# Designing a minibinder against a DUF5329 protein

The target is a DUF5329 domain-containing protein from Sphaerotilaceae, and the sequence shown may cover only one domain. The binder is an 83-residue minibinder.

Target sequence: MRPSLSPIFLAVAFSASLAVPMSAWADPLPPGAKAEVTALLGKLTASSCEFNRNGDWHSAAEAKSHLERKLSYLEDKNLVKTAEQFIERGASKSSMSGKPYLVRCGGAAPVESKTWLTRELAAVRAAGKGASAPSPSR

Starting binder: DPDAFTDEDQADFLLALLDLIDNIPSIIRKLIRYLLEAGPSEEEAEAAIQLALQQIQDNIDLFFKVFNANREERIEARKAAAQ

Structure prediction before any mutation:
């Protein structure tokens, strides 16, 4: 008997894949907050920042991957609703040791990840206020 | 039930486990760098390996210590809220 995994199954699978792939059936952040967190993690990689966890420096790519795994699990448990909550619960300090995470970018002195991410969140929000919203310089 | 293993306990456990697991490659990478670059004697290499193993064990011990302490605080908070 030759199974017919034929065009009908492929068409259904193709239609499902056109329905925007998402992180599984997790209980996700609201779309606005998800966009903000995505932008924050993009700033790490775009700036080539390093990320200190428990005394060791990691690349921006390693940091992004680590924080994305934490975000995914917090979403799965419905424990995060805002970018601020993600910064506090997942990106401020080691869940293993309680030690603060640090960020350093482009040879600058390290700062606490909570401070850095909070500042960058404000910048993300300022940029999102519209095309005609300039940097404040009044 | 204040002693239940809640979704928050599970999340805290897995978040802490992610940190633990992601720390181990750093320890191993530092060990390998030392062995390749410093050219240690056999005795020095063995001591460095033993130190790296102890660091991994110390990380495991810290993981349980912090997780259990945090969970105890959440249990006490739930008991207080239920009273």
């Amino acid at each position: 008997m030759r199974p017919s995994l034929s065009p009908i199954f492929l068409a259904v699978a193709f239609s499902a894949s056109l329905a925007v792939p998402m992180s599984a059936w997790a209980d996700p952040l609201p779309p606005g907050a998800k966009a903000e967190v995505t932008a924050l993690l993009g700033k790490l990689t775009a700036s080539s920042c390093e990320f200190n966890r428990n005394g060791d420096w990691h690349s921006a790519a390693e940091a992004k991957s680590h924080l994305e795994r934490k975000l995914s699990y917090l979403e799965d448990k419905n424990l995060v609703k805002t970018a601020e909550q993600f910064i506090e619960r997942g990106a401020s300090k080691s869940s293993m040791s309680g030690k603060p995470y640090l960020v350093r970018c482009g040879g600058a002195a390290p700062v606490e990840s909570k401070t850095w991410l909070t500042r960058e969140l404000a910048a993300v929000r300022a940029a999102g206020k519209g095309a005609s919203a300039p940097s404040p310089s009044r | 039930d204040p002693d239940a293993f809640t979704d928050e306990d599970q999340a805290d456990f897995l978040l802490a486990l992610l940190d633990l697991i992601d720390n181990i490659p750093s320890i191993i990478r530092k060990l390998i760098r030392y062995l390749l670059e410093a050219g240690p004697s056999e005795e020095e290499a063995e001591a460095a390996i033993q130190l790296a193993l102890q660091q991994i064990q110390d990380n495991i011990d810290l993981f349980f210590k912090v997780f259990n302490a945090n969970r105890e605080e959440r249990i006490e908070a739930r008991k207080a809220a239920a009273q």

The target's site includes a helical face (H66, R69, K70, Y73, L74, K77), a patch around R53, N54 and D56, and a loop containing S94 to S97. The binder's first helix runs across these, while its second meets target M96 and S97.

All complexes here are modeled, and all binding outcomes are predictions rather than measurements. Every change is in the binder, and each mutant is compared with the parent sequence, the best design up to that point.

## E8->M, D19->V, D22->W

Predicted affinity after E8->M, D19->V and D22->W is sharply reduced, and no reliable pose emerges. In the parent, binder D19 forms salt bridges with target R53 and K70, and binder D22 with R69, whereas E8 only grazes the target. Replacing the central acids with hydrophobic groups probably leaves this basic surface without partners.

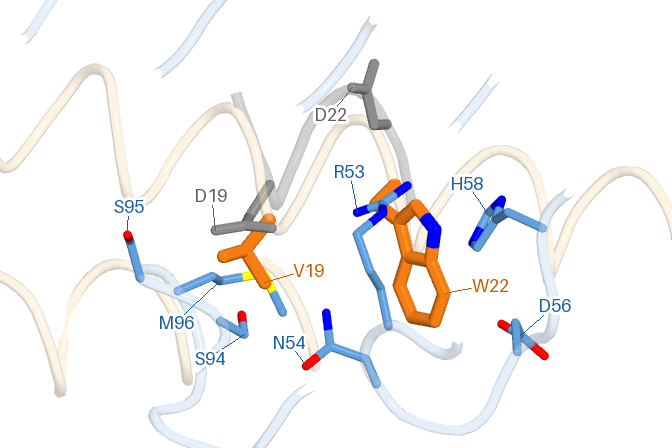
D19->V and D22->W, overlaid on the parent's pose near target R53, N54 and S94 to M96, with old side chains gray, new ones orange and target residues blue. The close-ups each come from a single predicted structure, whose polar contacts are dashed; a bond that most other predictions lack is treated as absent in the text.

## D22->R, K30->E

Following D22->R and K30->E, the target is predicted to be bound far worse, with no dependable placement of the binder. Both changes reverse a charge in a salt bridge, binder D22 with target R69 and binder K30 with target D56, so repulsion is a likely cause.

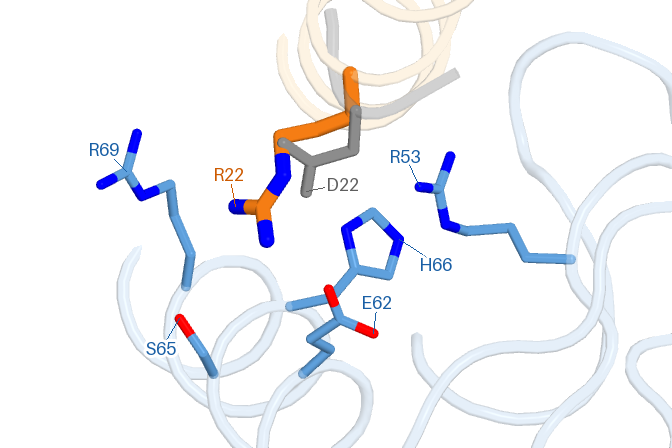
D22->R near target R53, H66 and R69.

## L15->M, A16->R, F63->Y

For L15->M, A16->R and F63->Y, the computed verdict is strongly unfavorable, and the pose is uncertain. The original residues rest against target K70 and L74, S95, and M96, respectively. Arginine may be too large for the space beside S95, though the changes cannot be separated.

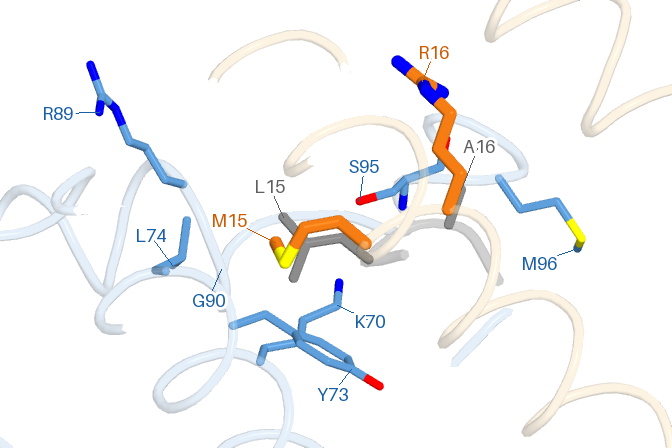
L15->M and A16->R near target K70, L74, S95 and M96.

## A16->G, L18->I, V66->T

With A16->G, L18->I and V66->T in place, the binder is predicted to far outperform the parent sequence. Binder T66 stays against target M96 and adds a hydrogen bond to its backbone, which valine's side chain cannot make. G16 only brushes the loop, and I18 keeps leucine's contacts with target R69 and K70.

The new bond and extra room by the loop may outweigh the loss of binder D19's bridge to target R53 and binder N23's bond to N54. This mutant becomes the parent sequence.

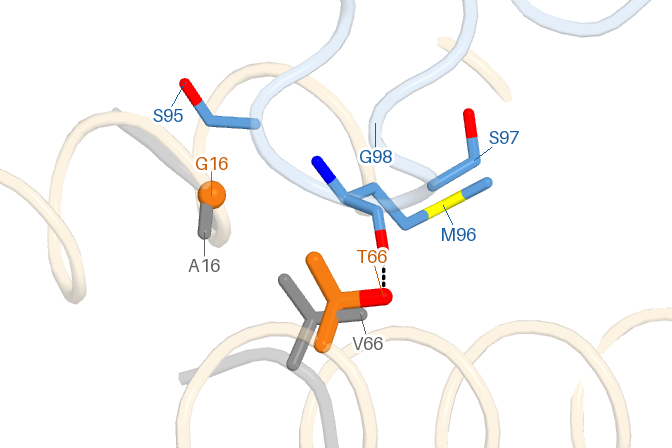
V66->T and A16->G beside target S95 to G98.

## N23->D, S26->T, L62->I

Modeled affinity after N23->D, S26->T and L62->I is improved. Binder N23 was making little contact, while D23 forms a salt bridge with target R53 and a hydrogen bond to N54. T26 trades serine's hydrogen bond to target D56 for packing against D56 and H58, and I62 still meets S97. Binder D19 also gains a bond to target S94. No single change can be credited, and all three are carried forward.

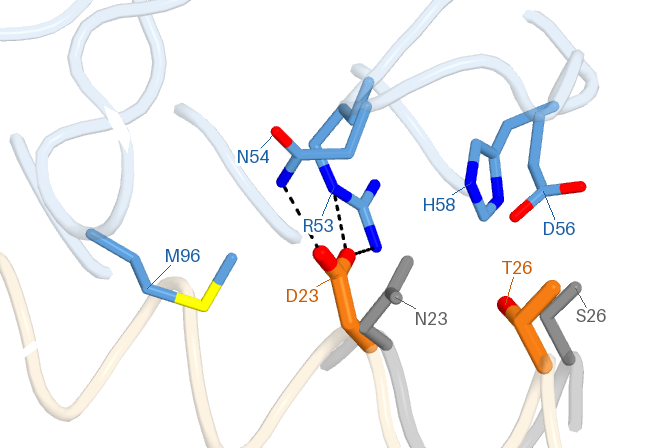
N23->D and S26->T near target R53, N54, D56 and H58.

## I18->W, D19->W, T26->N

Following I18->W, D19->W and T26->N, the target is expected to be bound far worse, and modeling finds no convincing pose. Binder I18 had rested on target R69 and K70, and T26 on D56 and H58. The tryptophans probably crowd the site, and W19 cannot reproduce aspartate's bonds to target K70, S94, S95 and Y101.

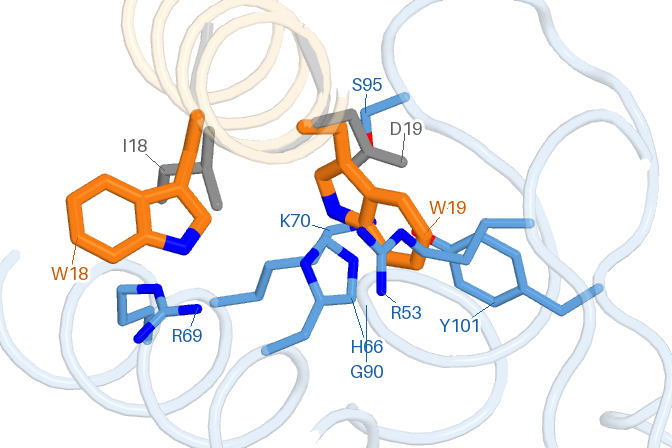
D19->W and I18->W, overlaid on the parent's pose near target H66, R69, K70 and Y101.

## Q10->M, L20->F, F63->L

For Q10->M, L20->F and F63->L, the computed verdict is neutral. Binder M10 loses glutamine's hydrogen bond to target K77 and only skims Y73. F20 and L63 both still lie against target M96, which seems to accept aromatic or aliphatic neighbors. The parent is retained.

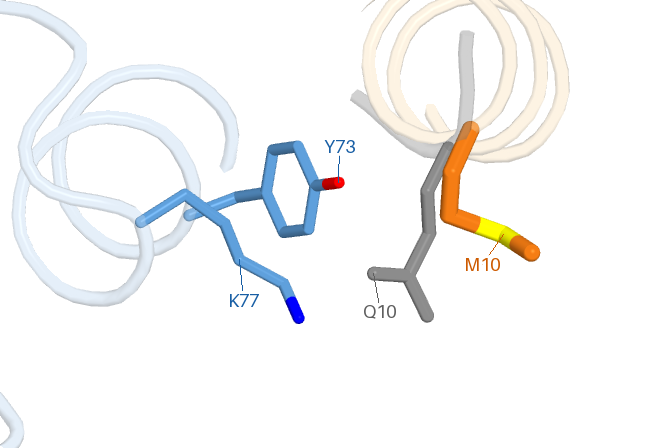
Q10->M near target Y73 and K77.

## D19->Y, D22->Q

With D19->Y and D22->Q in place, the binder is predicted to fall far short of the parent sequence, without a trustworthy pose. Neither replacement carries the charge that paired with target K70 and R69, and tyrosine adds considerable bulk.

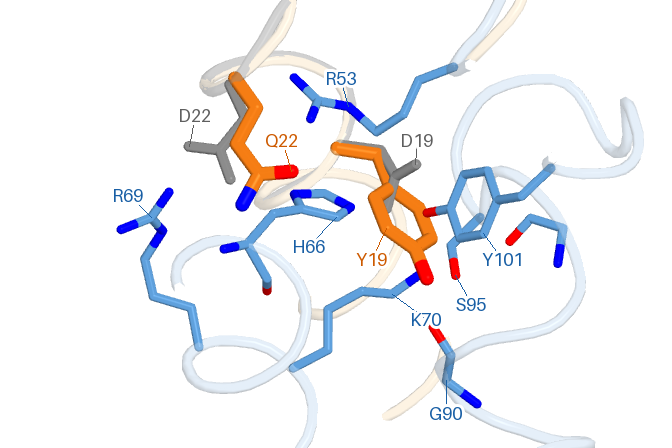
D19->Y and D22->Q, overlaid on the parent's pose near target R53, H66, R69 and K70.

## D23->A, F63->H

Predicted affinity after D23->A and F63->H is essentially unchanged, so the parent stays. Binder A23 gives up the bonds to target R53 and N54, while H63 keeps contact with M96. Unless histidine compensates, the salt bridge at position 23 appears dispensable.

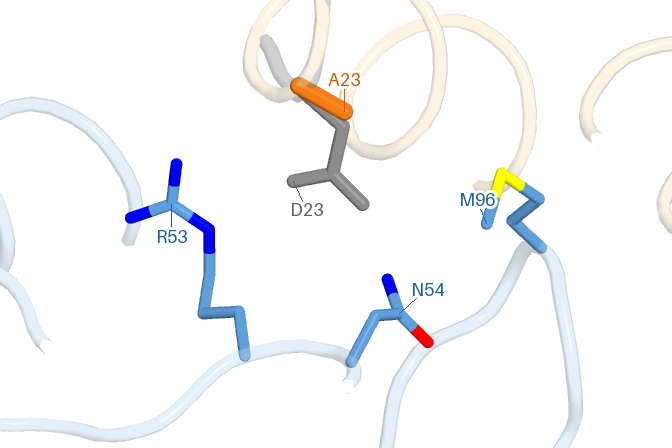
D23->A near target R53 and N54.

## L14->P, N59->R

Following L14->P and N59->R, the target is predicted to be bound worse. Binder R59 stays on target M96 and adds a salt bridge to D56 and a bond to the N54 backbone. P14 still touches target Y73, but binder Q10 loses its bond to K77. Proline may disturb the first helix enough to outweigh the new contacts.

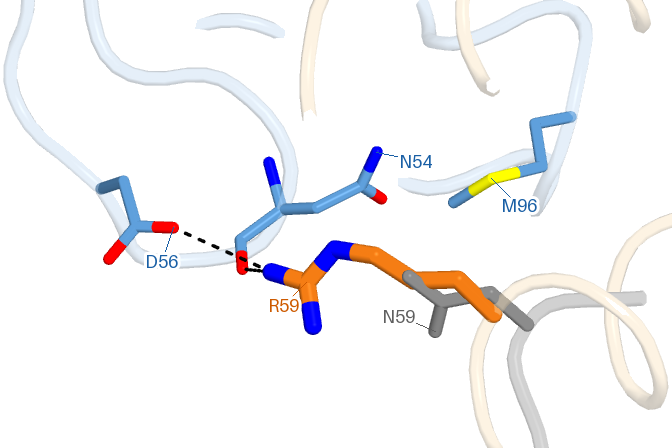
N59->R near target N54, D56 and M96.

## R29->Q, K30->R

For R29->Q and K30->R, the modeled verdict is neutral, and the parent is kept. Binder R29 was only loosely touching target E62, so little seems lost when Q29 leaves it. R30 preserves the positive charge and the salt bridge to target D56.

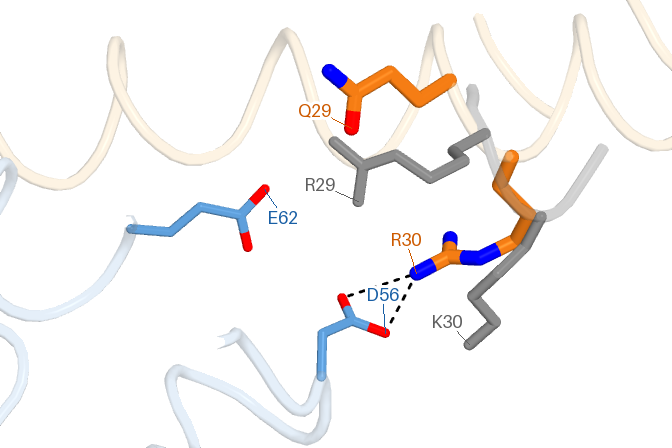
K30->R and R29->Q near target D56 and E62.

## L15->W, G16->S, D22->E

With L15->W, G16->S and D22->E in place, the binder is expected to underperform the parent sequence by a wide margin. Binder W15 leaves target Y73 and reaches V80, R89 and G90, while S16 bonds to the S95 backbone. E22 keeps its bonds to target H66 and R69 but loses the backbone hydrogen bond to R53. Binder D19 also slips off target M96, suggesting that the larger side chains shift the helix.

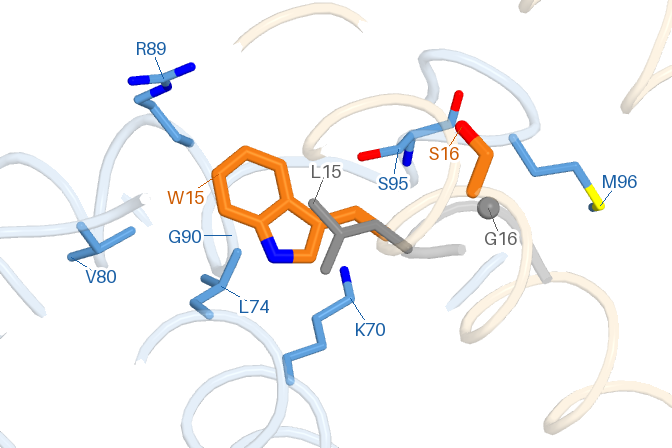
L15->W and G16->S near target K70, L74, R89 and S95.

## D19->E, N59->E, T66->V

Computed affinity after D19->E, N59->E and T66->V is greatly reduced. Binder E19 keeps aspartate's polar partners and adds target N54, and E59 still touches M96. However, V66 cannot bond to the M96 backbone, and binder D22 loses its backbone bond to target R53. The missing hydroxyl, the longer acid at 19, or both may be responsible.

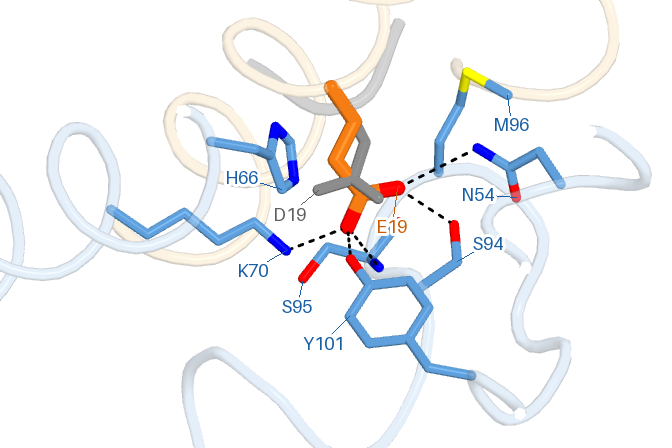
D19->E among target N54, K70, S94, S95 and Y101.

## E8->Q, L15->I, G16->L

Following E8->Q, L15->I and G16->L, the target is predicted to be bound worse. Binder Q8 loses the parent's salt bridge to target R89, and I15 retains K70 but leaves Y73 and L74. L16 presses on target S95 and M96 while binder D19 loses hold of S94, again suggesting limited room beside the loop.

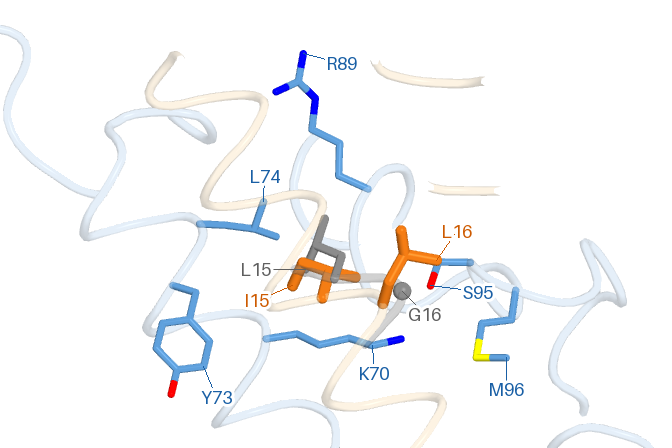
L15->I and G16->L near target K70, Y73, L74, S95 and M96.

## G16->D, D23->E, K30->I

For G16->D, D23->E and K30->I, the predicted verdict is strongly unfavorable. Binder D16 bonds to target S95, but binder D19 again loses S94. E23 keeps its bonds to target R53 and N54 yet approaches the like-charged D56, which I30 cannot pair with as lysine did. Crowding and poorer charge matching may both contribute.

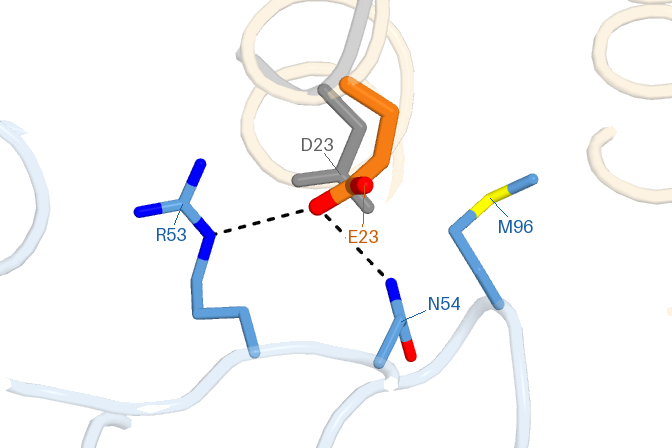
D23->E near target R53 and N54.

## L14->Q, F63->L

With L14->Q and F63->L in place, the binder is predicted to outperform the parent sequence, and both changes are kept. Binder Q14 still lies on target Y73, and L63 on M96. Binder I62 gains contact with M96, while Q10 loses its bond to target K77. The earlier, neutral F63->L mutant showed these same shifts, so the contacts do not explain the gain.

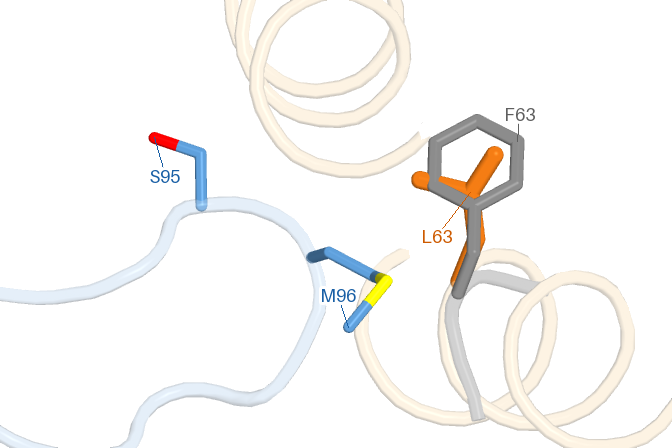
F63->L beside target S95 and M96.

## The resulting design

This last mutant is the best overall, with a confidently modeled interface and much better predicted binding than the start. It carries L14->Q, A16->G, L18->I, N23->D, S26->T, L62->I, F63->L and V66->T.

Final binder: DPDAFTDEDQADFQLGLIDLIDDIPTIIRKLIRYLLEAGPSEEEAEAAIQLALQQIQDNIDILFKTFNANREERIEARKAAAQ

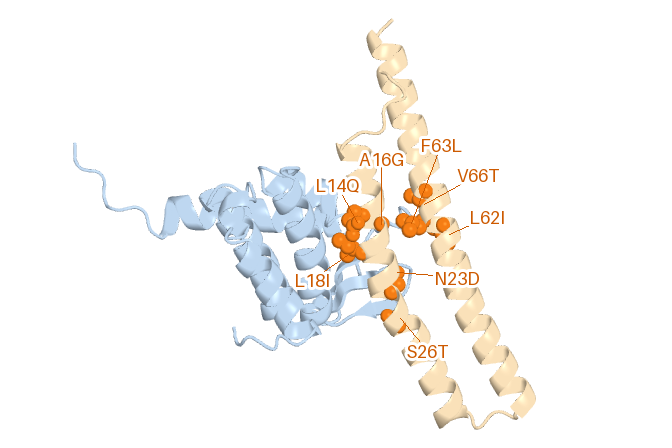
The final complex, with the target pale blue, the binder pale orange and side chains that differ from the start as orange spheres.

## What this target wants

The predictions favor aspartates at binder positions 19 and 22. D19 ties together target K70, Y101, S94 and S95, while D22 engages R53, H66 and R69. Every mutant replacing either fares far worse in the models, even with glutamate, although each also carries other changes.

Around these acids, the predictions favor glycine at binder position 16, leucine at 15 and isoleucine at 18 against the target helix, and a positive charge at 30 facing target D56. Target M96 is best surrounded by mostly hydrophobic side chains at binder positions 20, 62 and 63, with threonine at 66 bonding to its backbone. Binder positions 10, 23, 29 and 63 appear more forgiving.

The models argue against larger side chains at binder positions 15, 16, 18 and 19, proline in the first helix, and charge reversal opposite target R69 or D56. Extra contacts alone do not ensure better predicted binding, particularly when they disturb those of D19 and D22.